# Designing a Nanobody Against Flagellar Protein FliS

Our target was flagellar protein FliS from Sporosarcina: MDVKKAAERYQQTNYATLSTIEYVLLLLNECLRYVDIAETAIRTEHKEELYEYISKTQHLLFELMAATNTQLEEGKRLSSFYAYLNQCLVGVRLNKEPEILEMVTQHFVDLIESWEVAKQKGRIEKYTTPWI

Our starting nanobody, numbered sequentially along its chain, was: QVQLVETGGGLVQAGGSLRLSCATSGFTGYPIIEGWYRQAPGKERELVASIILFFVTDYADSVKGRFTISRDNAKNTISLEMNSLKPDDTAVYYCNIRLFGSGGEQNWGQGTQVTVSS

Every structure and effect I describe came from a computational prediction of the interface, and none was measured.

## 1. I32A and D58N

Introduced into the binder, I32A and D58N gave a greatly improved predicted affinity. In CDR1, I32 had rested against target D110 and S114, whereas alanine only grazed S114. In CDR2, position 58 traded its salt bridge to target K121 for a hydrogen bond. Perhaps alanine relieved crowding beside polar residues, but this variant could not separate the mutations. Both were carried forward.

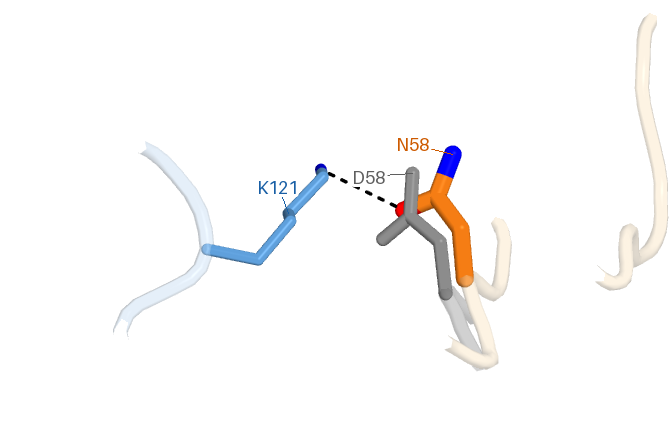
D58N beside target K121, with the old side chain gray, the new one orange and the target residue blue. Here and below, any dashes link polar atoms that lie close in one sampled model; a bond that most other predictions lack is treated as absent in the text.

## 2. V56L and N58D

With V56L and N58D introduced, the modelled affinity rose. In CDR2, leucine kept valine's contacts with target A118 and K121, left R123, and reached V117 and Y127. Restoring binder D58 brought back the salt bridge to K121. Extra hydrophobic reach, charge pairing or both may have helped. The best design so far now carried I32A and V56L.

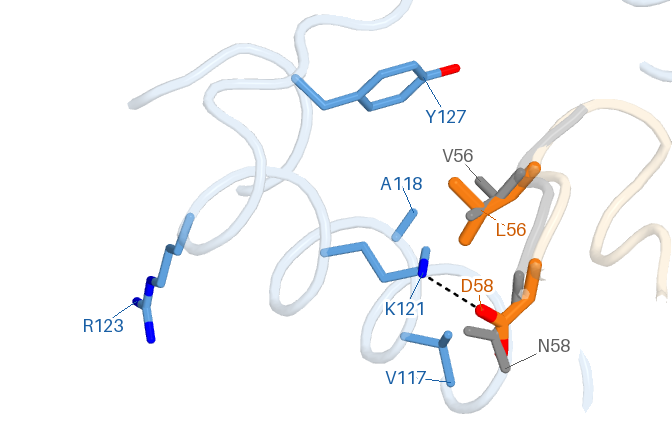
V56L and N58D with target V117, A118, K121, R123 and Y127.

## 3. L53V

For this binder, L53V hindered predicted binding. Either side chain at this CDR2 position touched target S114 and W115, and binder F55 even gained contacts with target G75 and L78, so the contacts did not explain the loss. Perhaps the shorter, beta-branched valine fitted less snugly. Leucine stayed.

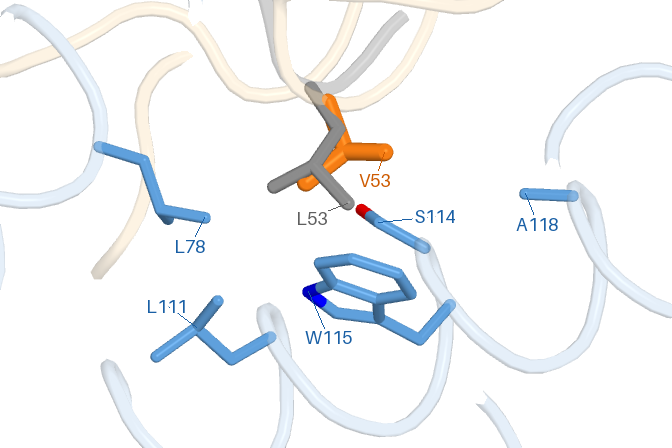
L53V with target L78, L111, S114, W115 and A118.

## 4. F55Y and F100M

When the binder took on F55Y and F100M, its expected engagement was severely impaired. F55 in CDR2 had lain against target E74, W115 and Y127, while F100 in CDR3 had covered target F81, H107, D110, L111 and S114. The variant could not be placed reliably, so I cannot say whether the added hydroxyl or the missing ring mattered more. Neither mutation was kept.

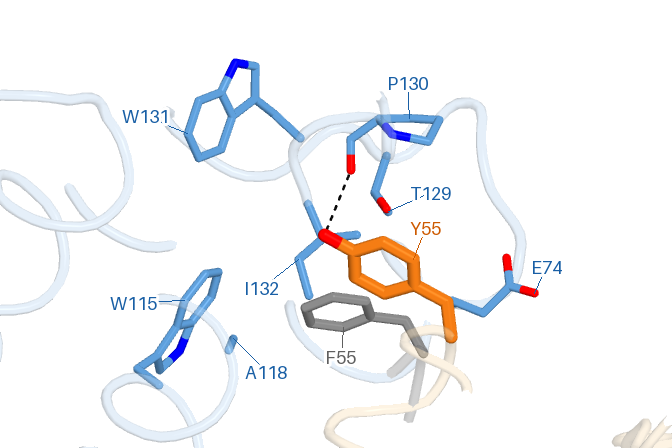
F55Y with target E74, W115, A118, T129, P130, W131 and I132.

## 5. Y30F and F54W

Under Y30F and F54W, computed binding was far weaker. Y30 in CDR1 had contacted target S80, F81 and Y84, and F54 in CDR2 had nestled against target R77, L78 and F81. Both positions remained aromatic, yet no trustworthy complex emerged. Losing a hydroxyl or enlarging a ring may have upset the fit, and the pair was dropped.

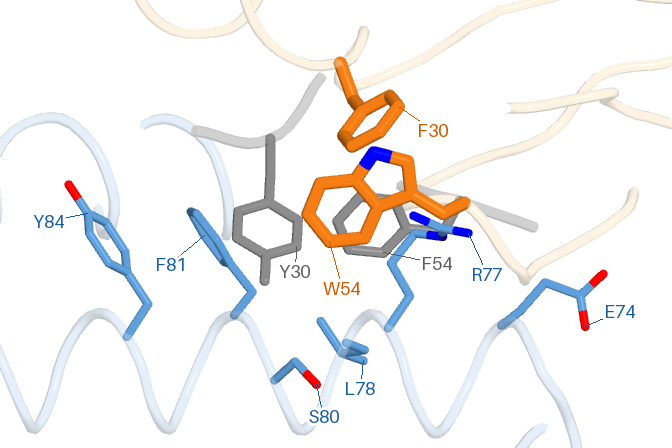
F54W and Y30F with target E74, R77, L78, S80, F81 and Y84.

## 6. Y30P and F54L

Placed in the binder together, Y30P and F54L gave a badly compromised predicted affinity. Again, the binder's position was uncertain. These mutations removed two rings that had met target F81, and proline also restricts the backbone, so either packing or loop shape could have suffered. Both original residues stayed.

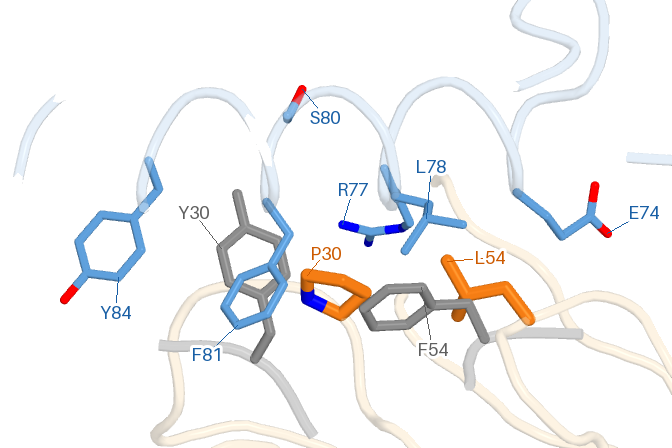
F54L and Y30P with target E74, R77, L78, S80, F81 and Y84.

## 7. T57E

With T57E introduced, the modelled affinity held about steady. You might expect glutamate to pair with target K121, but this CDR2 position only brushed that lysine before and after. No salt bridge appeared, and the mutation was not adopted.

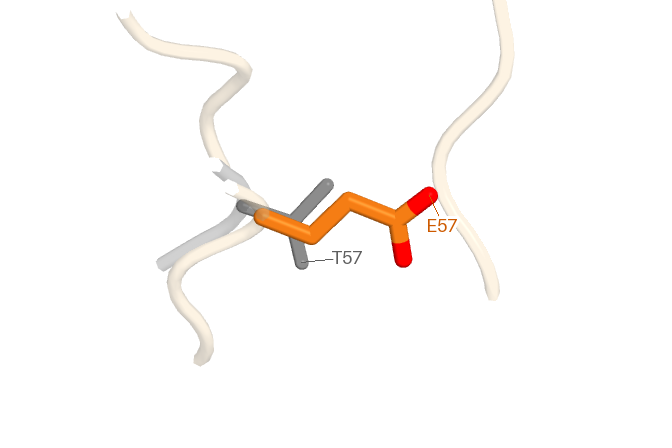
T57E, with no target residue near enough to draw.

## 8. I52F and F55S

For this binder, I52F and F55S greatly hindered predicted binding. In CDR2, I52 had only skimmed target S114 and V117, while F55 had leaned on target E74, W115 and Y127. With no dependable structure, I can only suggest that bulk at 52 or lost aromatic surface at 55 was costly. Both mutations were discarded.

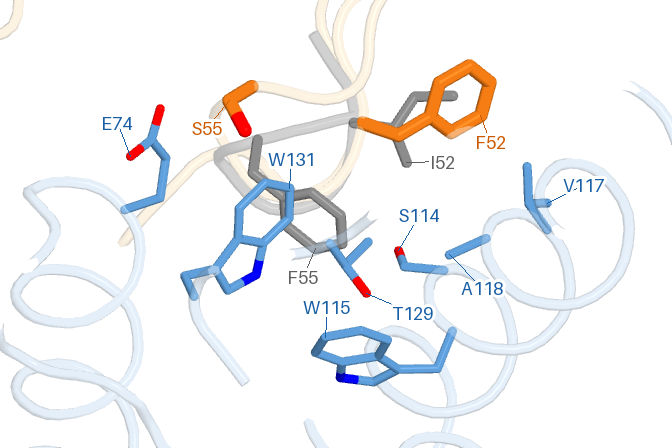
F55S and I52F with target E74, S114, W115, V117, A118, T129 and W131.

## 9. I33H

Once the binder took on I33H, its expected engagement was enhanced. Neither residue at this CDR1 position made a consistent contact with the target, so the contacts offered no explanation. Histidine may have acted indirectly, through the shape of the loop. It joined I32A and V56L in the best design so far.

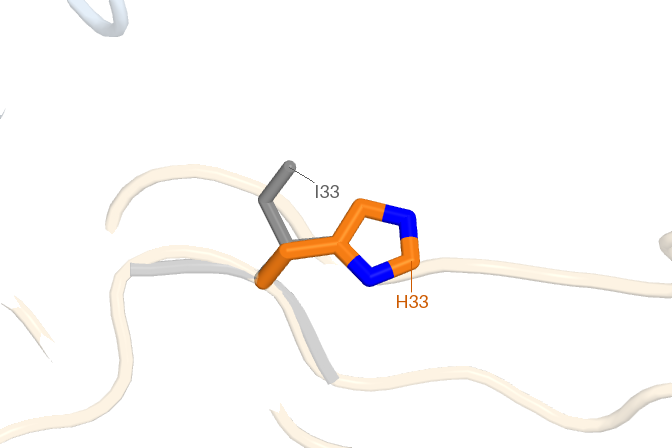
I33H, with no target residue close enough to show.

## 10. P31M

Under P31M, computed binding was severely impaired. This CDR1 proline had sat against target R77, whereas methionine met target F81. Meanwhile, binder F54 lost its contact with that phenylalanine, and binder Y30 lost target S80. The long, flexible side chain may have displaced its neighbours, or the loop may have needed proline's rigidity. Proline was retained.

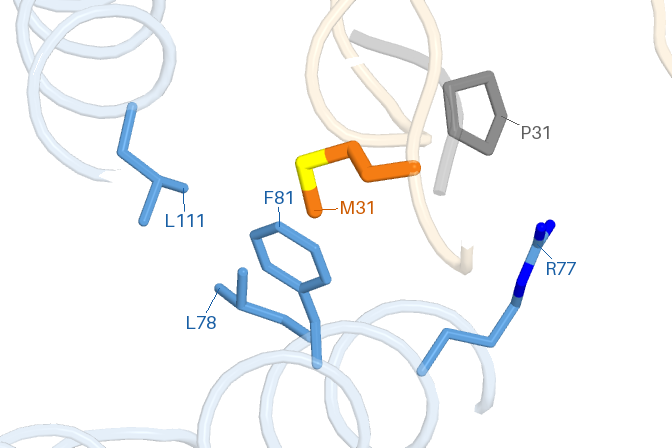
P31M with target R77, L78, F81 and L111.

## 11. Y30M

Introduced alone, Y30M gave a much lower predicted affinity. Tyrosine had spanned target S80, F81 and Y84, but methionine held only F81. I infer that a broad, flat ring suited this aromatic stretch of helix better than a flexible chain did. Tyrosine stayed.

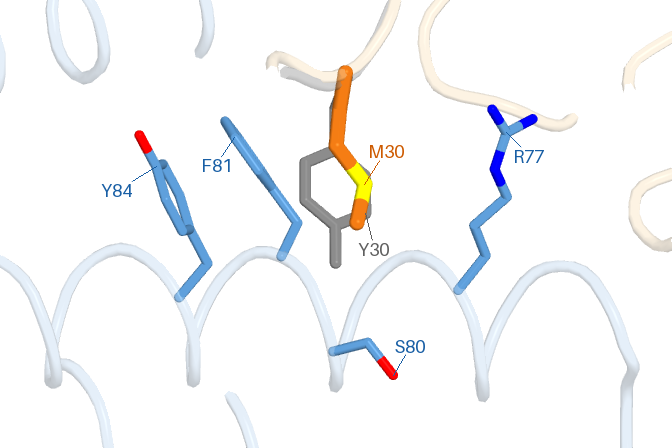
Y30M with target R77, S80, F81 and Y84.

## 12. A32D and F54W

With A32D and F54W introduced, the modelled affinity fell sharply. Where alanine had lightly touched target S114, aspartate put a negative charge near target D110. Tryptophan kept the contacts with target R77, L78 and F81, but binder F100 lost a backbone hydrogen bond to target H107. Repulsion was a plausible cause, although F54W had also featured in an earlier large loss. Neither was kept.

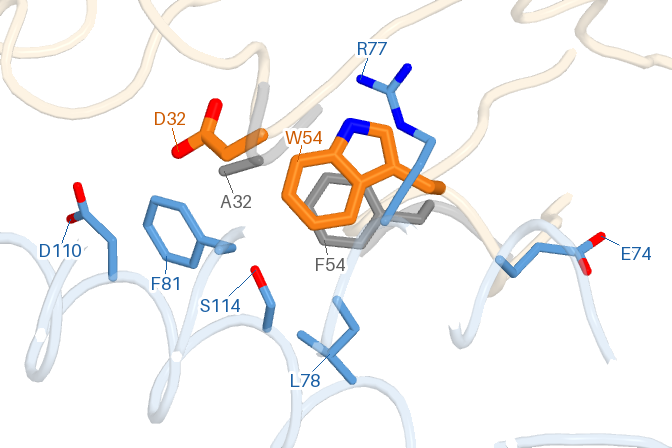
F54W and A32D with target E74, R77, L78, F81, D110 and S114.

## 13. F54Q and F100W

For this binder, F54Q and F100W hindered predicted binding. Glutamine replaced packing against target R77, L78 and F81 with a hydrogen bond to R77. Tryptophan gained target L78, lost H107, and hydrogen-bonded to S114 and the backbone of D110.

Elsewhere, binder H33 and I52 gained contacts, but binder Y30 lost target S80 and Y84, and binder L56 lost target V117. The new hydrogen bonds apparently did not repay the lost packing, and the pair was set aside.

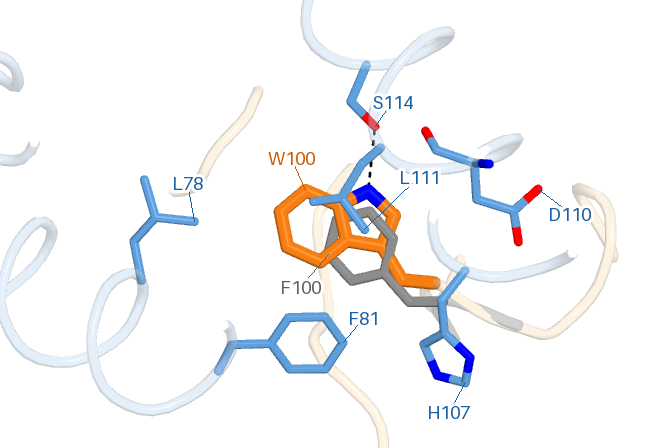
F100W with target L78, F81, H107, D110, L111 and S114.

## 14. F54M

When the binder took on F54M, its expected engagement was greatly impaired. No reliable arrangement replaced the ring's contacts with target R77, L78 and F81. Here position 54 changed alone, which suggested that hydrophobicity was insufficient and that phenylalanine's shape mattered. F54 remained.

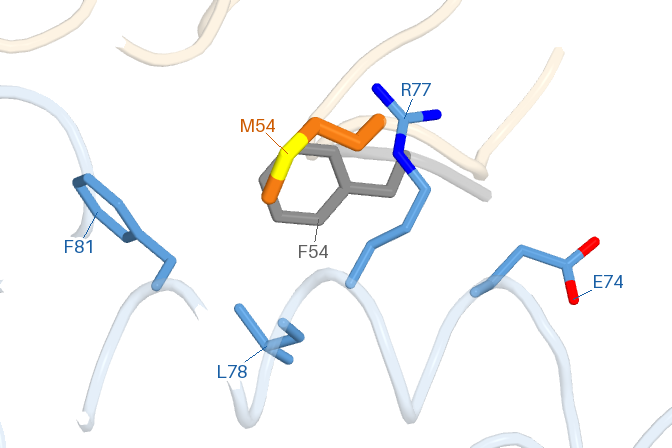
F54M with target E74, R77, L78 and F81.

## 15. L53M

Under L53M, computed binding was essentially preserved. Methionine met target S114 and W115 just as leucine had. Recall that valine fared worse: this position seemed to prefer a longer hydrophobic side chain that did not branch next to the backbone. With no clear gain, leucine stayed.

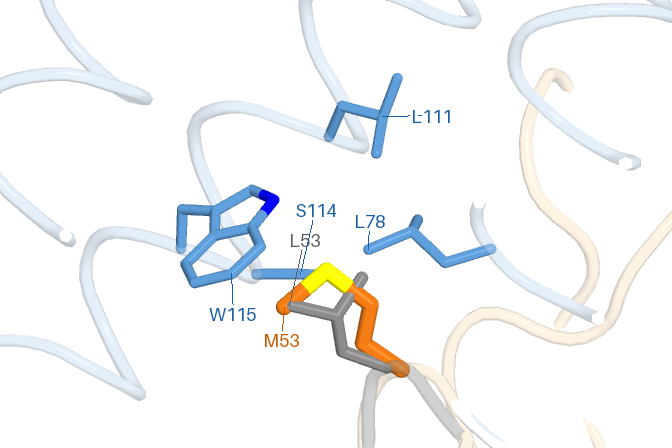
L53M with target L78, L111, S114 and W115.

## 16. Y30F and D58I

Introduced into the binder, Y30F and D58I gave a reduced predicted affinity. Phenylalanine retained the contacts with target S80, F81 and Y84. Isoleucine gave up the salt bridge and only grazed target V117 and K121, although binder T57 gained a backbone hydrogen bond to that lysine. The missing charge pair seemed the likelier cause, but neither mutation was tested alone. Both were dropped.

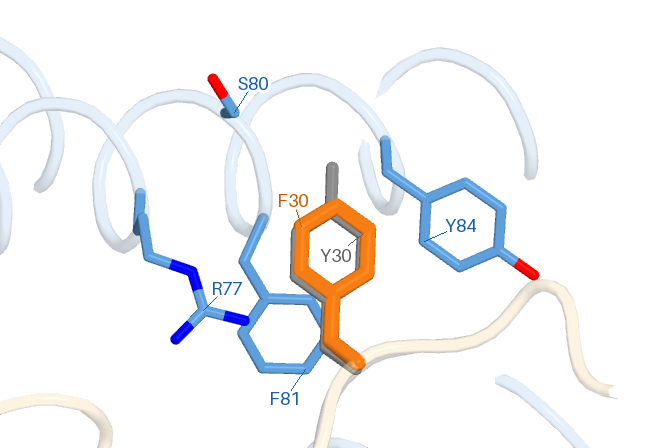
Y30F with target R77, S80, F81 and Y84.

## What the predictions favored

The best design overall came from variant 9, carried I32A, I33H and V56L, and was predicted to bind far better than the start: QVQLVETGGGLVQAGGSLRLSCATSGFTGYPAHEGWYRQAPGKERELVASIILFFLTDYADSVKGRFTISRDNAKNTISLEMNSLKPDDTAVYYCNIRLFGSGGEQNWGQGTQVTVSS

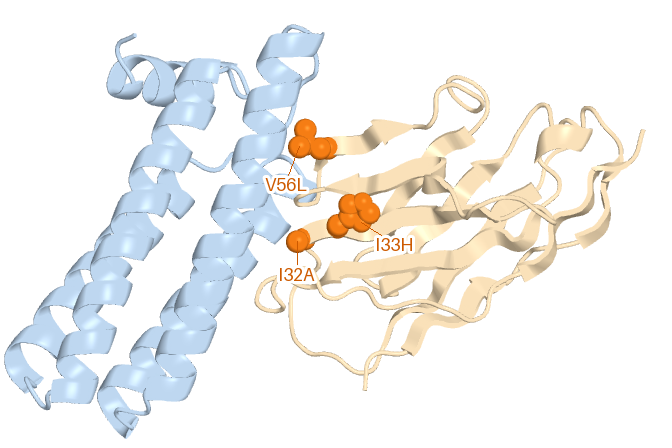
The whole final complex, with the target pale blue, the binder pale orange and the side chains that differ from the start as orange spheres.

So what did FliS want from a binder? The predictions favored aromatic rings at binder positions 30, 54 and 100, gathered around target F81, with the clearest evidence for Y30 and F54. Beside them, proline at 31 rested on target R77, which also formed a salt bridge with binder E34 and a hydrogen bond with binder N73.

Along the target's helix from S114 to K121, the favored binder offered hydrophobic side chains: leucine or methionine at 53, phenylalanine at 55 and leucine at 56. Its D58 paired with target K121, and its backbone from G101 to G103 hydrogen-bonded to target D110. It also carried a small, neutral residue at 32 and histidine at 33.

The predictions argued against methionine at binder positions 30, 31 and 54, and against valine at 53. Less certainly, because these mutations came in pairs, they discouraged a negative charge at 32, isoleucine at 58, and replacing F55 or F100.